Scientist: The target is ribosomal RNA large subunit methyltransferase H.

Target sequence: MQIDIIAPGRVKERYLRDAIDEYSKRLSRYCKLNIIEVADEKTPDHASEGVDRQIKAREGERIAKHLKDGAFVIALAINGKQLSSEELAAKINDLGLRGTSHIQLVIGGSIGLDDAILRRADFLLSFSKMTFPHQLMRVILLEQIYRAYKINAGEPYHK

Starting minibinder: GAKEMDKAMDALQLKIMRILLEVFRDDPDDVIKKYGLTKEELQAIPDKLLKKGLLDVLRAIDQKLDKKFPTAEEIKKVTDADVIEAAKEVAAEN

All structures and binding outcomes here are predictions, not measurements.

The first trial is R25F. What does the arginine touch, and what happens without it?

Colleague: Arg25, in the binder's first helix, hydrogen-bonds to the backbone of target Asp18 and rests against Glu22. The mutation is predicted to strengthen binding, making this the incumbent. The phenylalanine lies against target Tyr23, suggesting that nonpolar packing suits this spot.

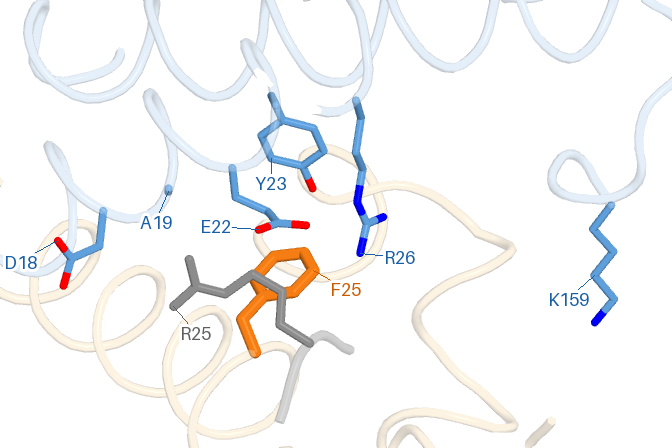
R25F near target Asp18, Glu22 and Tyr23, with the old side chain gray, the new one orange and target residues blue. These views use one predicted model apiece and draw its polar contacts as dashes; the discussion ignores those that don't recur across predictions.

Scientist: What about F24E, next door?

Colleague: Binder Phe24 has no consistent target contact. Replacing it is expected to reduce affinity sharply, so the incumbent stays. The variant cannot be placed reliably on the target, which leaves no contacts to explain the loss.

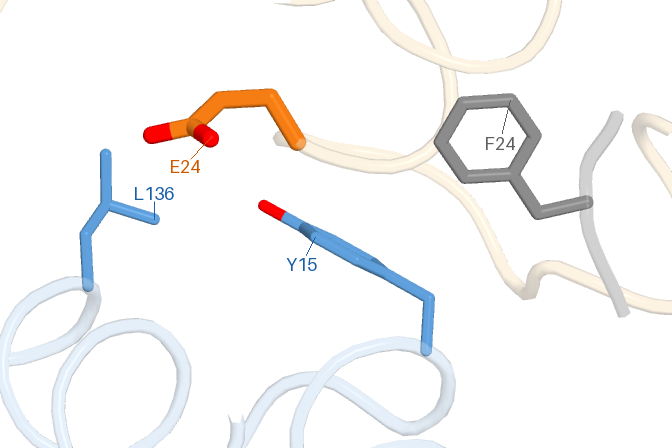
F24E overlaid on the earlier design's pose, with target Tyr15 and Leu136.

Scientist: And P46K, in helix 3?

Colleague: Binder Pro46 also lacks a lasting contact. This mutation is predicted to strengthen binding greatly and is kept. The lysine finds no steady partner either, but binder Phe25 now reaches target Arg26, and backbone hydrogen bonds form to target Tyr15 and Arg147. Proline disrupts helices, so removing it may help the binder settle.

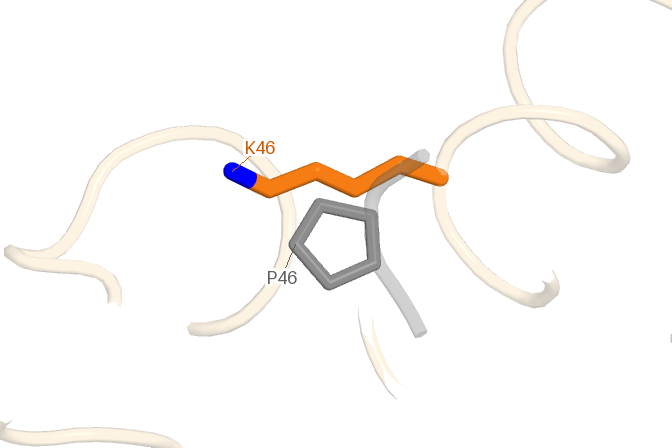
P46K, with no target residue close enough to draw.

Scientist: How does F24E+L50G+R59I fare?

Colleague: In the incumbent, Phe24 grazes target Tyr23 and Tyr157. Binder Leu50 contacts target Arg147, Tyr157 and Lys159, while Arg59, in binder helix 4, skims target Ser128 and Met130. Together the mutations are expected to enhance affinity, and all carry forward.

The new Glu24 hydrogen-bonds to target His158, Gly50 retains the backbone bond to target Arg147, and Ile59 meets target Met130 and Phe132, plausibly a better hydrophobic match. No single mutation can take the credit, but F24E, harmful alone earlier, is tolerated in this setting.

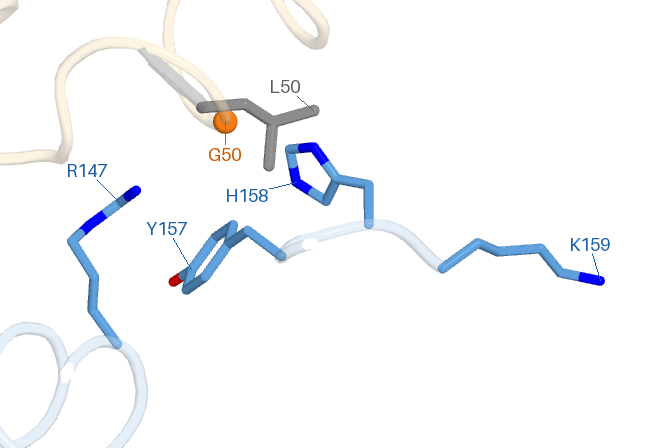
L50G with target Arg147, Tyr157, His158 and Lys159.

Scientist: What comes of D10T+E24D+I59V?

Colleague: Binder Asp10 rests on target Pro133, Glu24 bonds to target His158, and Ile59 covers target Met130 and Phe132. The set is predicted to weaken binding substantially and is dropped. Threonine and valine keep the same partners, but the aspartate loses His158 and only brushes target Tyr23 and Arg26. Its shorter reach may contribute.

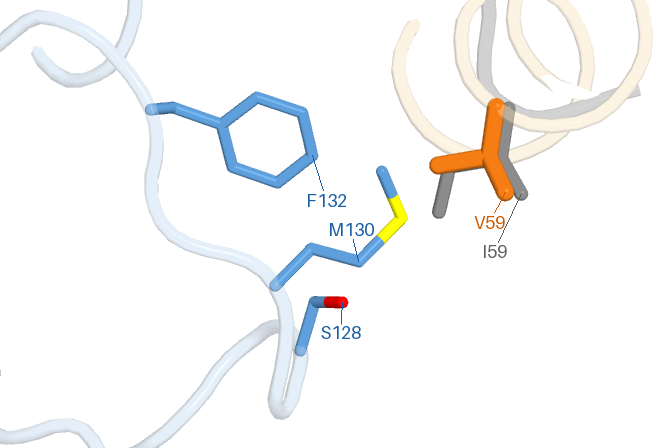
I59V with target Ser128, Met130 and Phe132.

Scientist: Next is L14Q+K46H+D62I+D66T. Where do these sit?

Colleague: Leu14, in binder helix 1, touches target Pro133 and Leu136 and makes a backbone hydrogen bond to Tyr15. Binder Lys46 just reaches target His158. In binder helix 4, Asp62 grazes target Met130 and Asp66 has no regular partner. The combination is expected to enhance affinity and becomes the incumbent.

Gln14 keeps target Tyr15 and Leu136, His46 settles against target His158, and Ile62 against target Met130. Binder Gln13 gains a hydrogen bond to target Thr131's backbone, and Glu24 a salt bridge to target Arg26. Closer packing and these polar links may share the benefit.

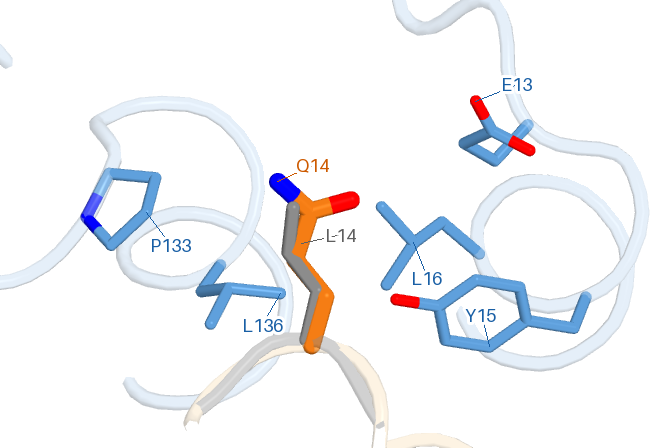
L14Q with target Tyr15, Pro133 and Leu136.

Scientist: What does H46L+G50F+L54Y do?

Colleague: Binder His46 contacts target His158, Gly50's backbone bonds to target Arg147, and Leu54, in helix 4, leans on target Glu143. Binding is predicted to weaken, so the incumbent stands. The phenylalanine adds packing with target Tyr157 and His158, and the tyrosine stays on Glu143. However, His158 loses its contact with binder position 46 and its hydrogen bond with binder Glu24, which may outweigh the gain.

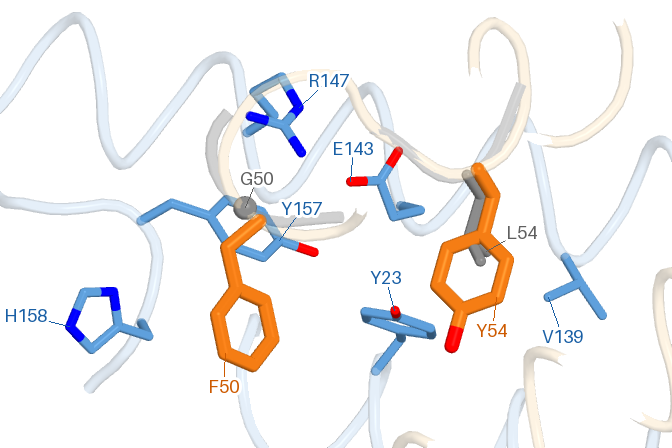
G50F+L54Y with target Glu143, Arg147, Tyr157 and His158.

Scientist: And E24W+K52Q+L54Y?

Colleague: Binder Glu24 links target Arg26 and His158, Lys52 skims target Arg147, and Leu54 meets target Glu143. These mutations are expected to reduce affinity and are set aside. The tryptophan contacts target His158 and Lys159, the glutamine still skims Arg147, and the tyrosine hydrogen-bonds to target Tyr23. Losing the glutamate's salt bridge is one possible cost.

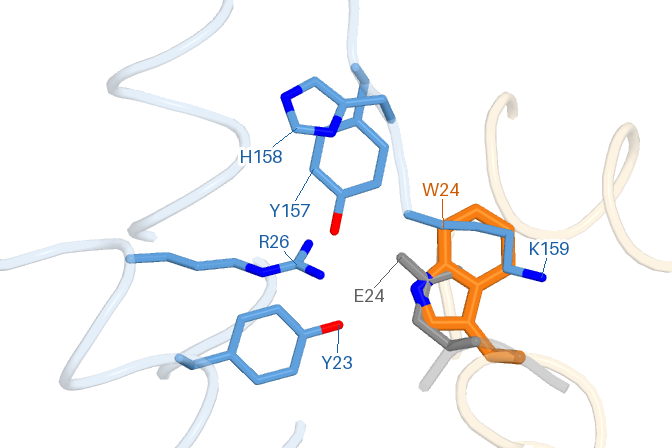
E24W with target Arg26, His158 and Lys159.

Scientist: What happens with L54D alone?

Colleague: It replaces the leucine beside target Glu143, is predicted to weaken binding, and is not kept. The aspartate hydrogen-bonds to target Tyr23 and pairs with Lys159, but puts a negative charge next to Glu143. Binder Glu24 also loses its bonds to target Arg26 and His158. Repulsion and that disruption probably cost more than the new bonds supply.

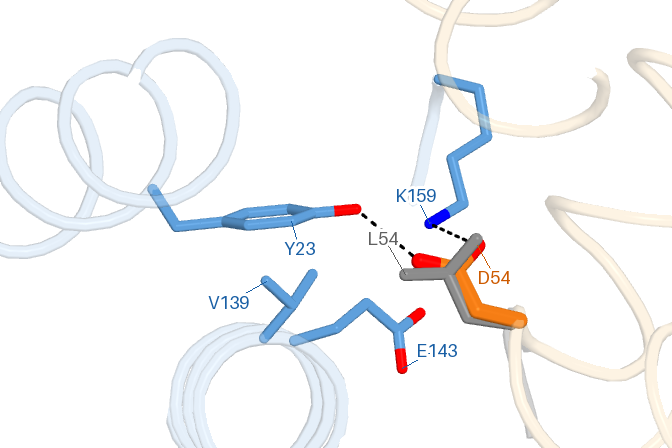
L54D with target Tyr23, Glu143 and Lys159.

Scientist: How about L21F+F25M+I62L?

Colleague: Leu21, in binder helix 1, nestles among target Tyr15, Ala19 and Val139. Binder Phe25 spans target Ala19, Glu22, Tyr23 and Arg26, and Ile62 touches target Met130. The trio is expected to reduce affinity greatly, leaving the incumbent in place. The new Phe21 trades target Tyr15 and Val139 for Asp18, the methionine keeps only Glu22 and Arg26, and the leucine stays on Met130. The ring may be too bulky for its site, though this trial doesn't isolate it.

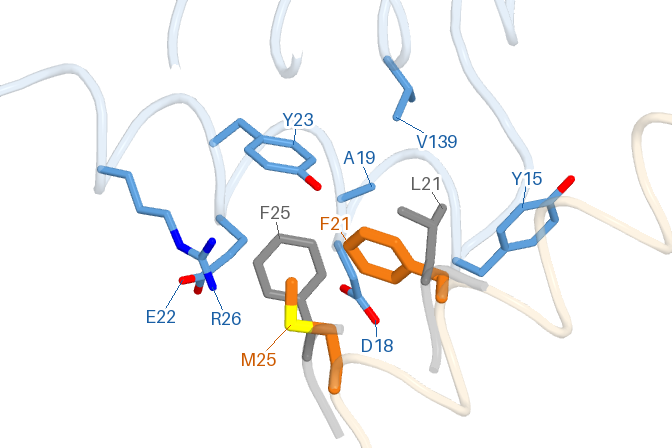
L21F+F25M with target Tyr15, Ala19, Tyr23 and Val139.

Scientist: What is the result of K3D+Q13F+L21I?

Colleague: All lie in binder helix 1. Lys3 forms a salt bridge with target Asp45, Gln13 engages target Thr131 and Phe132, and Leu21 sits as just described. They are predicted to weaken binding and are discarded. The aspartate leaves Asp45, the phenylalanine touches target Phe132 and Pro133 without the Thr131 hydrogen bond, and the isoleucine misses target Val139. Any of these losses could matter.

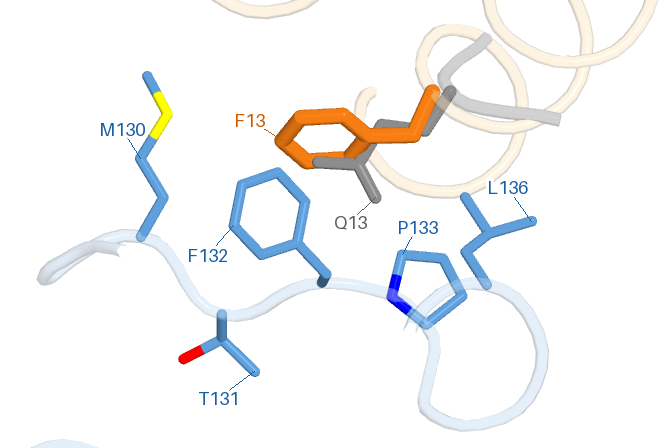
Q13F with target Thr131, Phe132 and Pro133.

Scientist: And F25M by itself?

Colleague: The binder's ring covers target Ala19, Glu22, Tyr23 and Arg26. Predicted affinity is about the same with methionine, so the incumbent remains. Methionine keeps the first three contacts, suggesting that aromaticity is dispensable. The large drop with L21F+F25M+I62L therefore probably involves the other mutations.

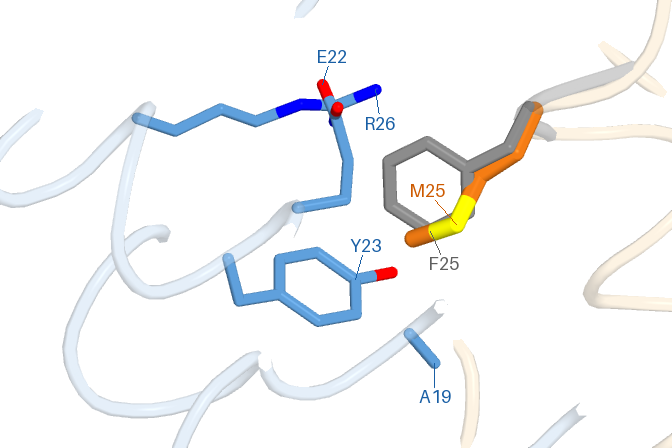
F25M with target Ala19, Glu22, Tyr23 and Arg26.

Scientist: Where does Q13I+E24Q+F25H lead?

Colleague: Binder Gln13 bonds to target Thr131, Glu24 to target Arg26 and His158, and Phe25 lies along the target helix bearing Tyr23. Binding is predicted to weaken markedly, and none is retained. The isoleucine touches target Phe132 and Pro133, while glutamine and histidine both hydrogen-bond to Tyr23. These contacts apparently cannot replace the original polar links and broader packing.

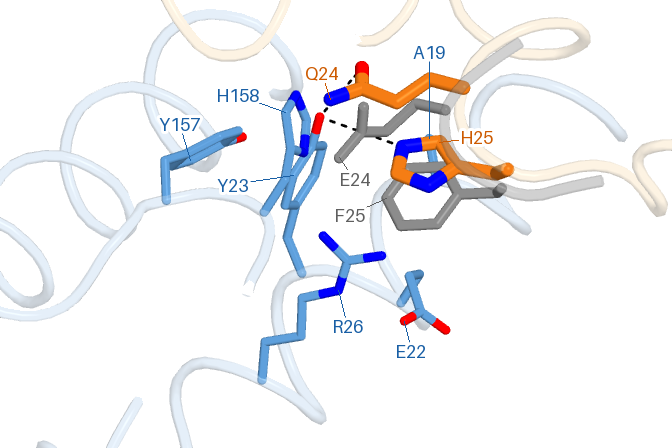
E24Q+F25H with target Glu22, Tyr23, Arg26 and His158.

Scientist: What about L49E?

Colleague: Leu49, in binder helix 3, hydrogen-bonds through its backbone to target Arg147. Affinity is expected to hold roughly steady, and leucine stays. Glutamate makes the same bond, probably because it doesn't involve the side chain.

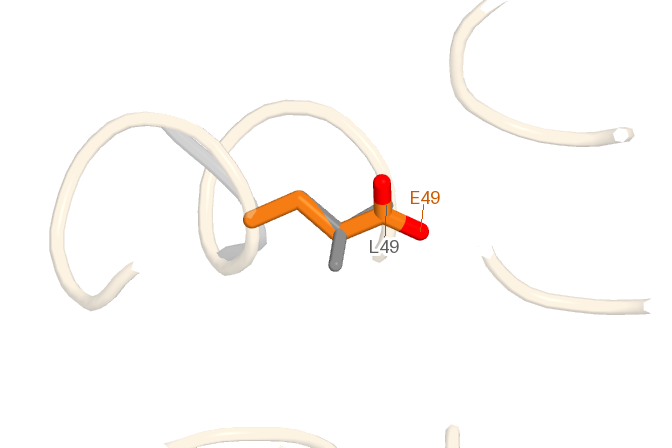
L49E, with no target residue near enough to show.

Scientist: How does Q14I+F25Y+G53E turn out?

Colleague: Binder Gln14 contacts target Tyr15 and Leu136, Phe25 covers the patch around target Tyr23, and Gly53, in a binder loop, brushes target Glu143 and Arg147. This set is expected to reduce affinity severely and is dropped. The isoleucine shifts to target Glu13 and Pro133, the tyrosine bonds to Tyr23 but leaves target Ala19, and the glutamate bonds to target Ser85 and Gln144. Contacts with target Val139 and Ile140 and the Arg26 salt bridge disappear, suggesting that helix 1 sits less snugly.

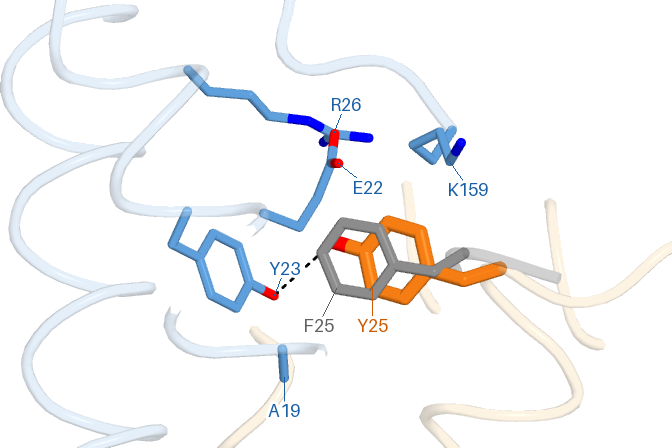
F25Y with target Ala19, Glu22, Tyr23 and Arg26.

Scientist: And K7F, in helix 1?

Colleague: Binder Lys7 has no persistent partner on the target. Predicted binding is essentially unchanged, so the incumbent holds. Phenylalanine finds no partner either, so its hydrophobic surface presumably goes unused.

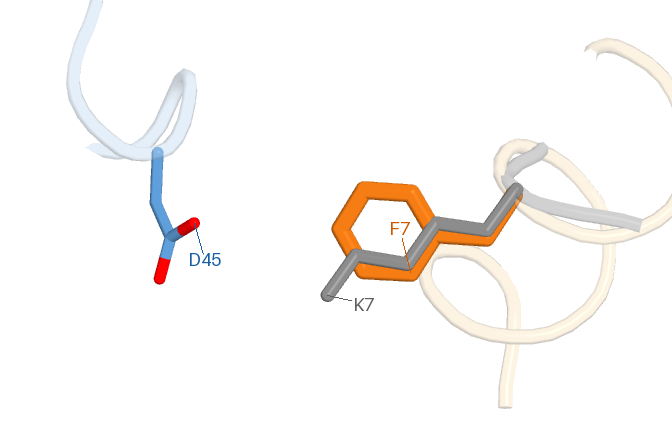
K7F with target Asp45.

Scientist: What does K51Q do?

Colleague: Lys51, in binder helix 3, only grazes target Arg147. The mutation is expected to leave affinity much as it was and is not adopted. Glutamine's contact is equally faint, which suggests a peripheral position.

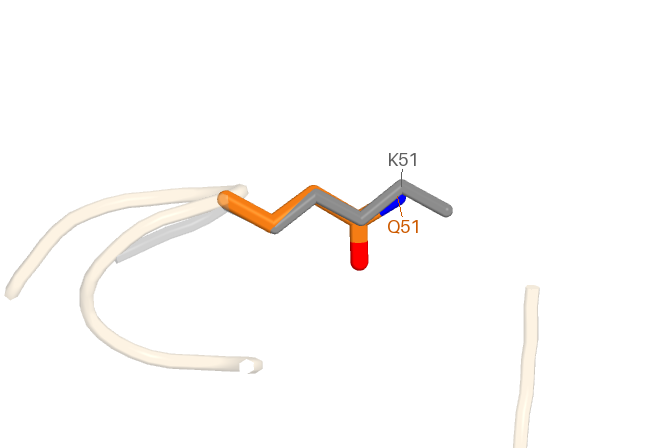
K51Q, with no target residue within drawing range.

Scientist: Which design is best overall?

Colleague: The incumbent from the sixth trial, which differs from the start by L14Q+F24E+R25F+P46H+L50G+R59I+D62I+D66T. Together these are predicted to strengthen binding greatly, with a confidently modelled interface.

Final sequence: GAKEMDKAMDALQQKIMRILLEVEFDDPDDVIKKYGLTKEELQAIHDKLGKKGLLDVLIAIIQKLTKKFPTAEEIKKVTDADVIEAAKEVAAEN

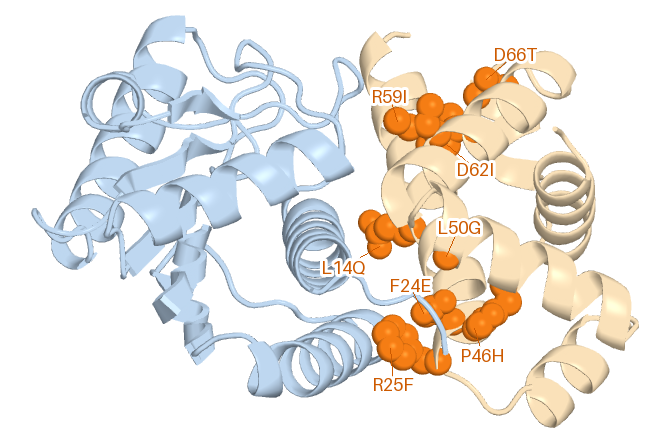
The final complex, with the target pale blue, the binder pale orange and side chains that differ from the start as orange spheres.

Scientist: So what does this target want from a binder?

Colleague: The predictions favor a hydrophobic center. Binder Met17 and Leu21 cover target Tyr15, Ala19, Leu136, Val139 and Ile140, with phenylalanine or methionine at binder position 25 against target Tyr23. In binder helix 4, Leu55, Leu58, Ile59 and Ile62 cover the patch around target Met130 and Phe132.

Around that center, they favor polar links: binder Gln13 to target Thr131, Glu24 to target Arg26 and His158, and the backbone of binder positions 49 and 50 to target Arg147. Much of this evidence comes from combined mutations, and Glu24 depends on its setting.

They disfavor proline at binder position 46 and aspartate beside target Glu143. Less certainly, they argue against reshaping binder Leu21, or shortening or neutralizing Glu24 once its bonds are established. Added hydrogen bonds seem a poor trade when existing contacts are lost.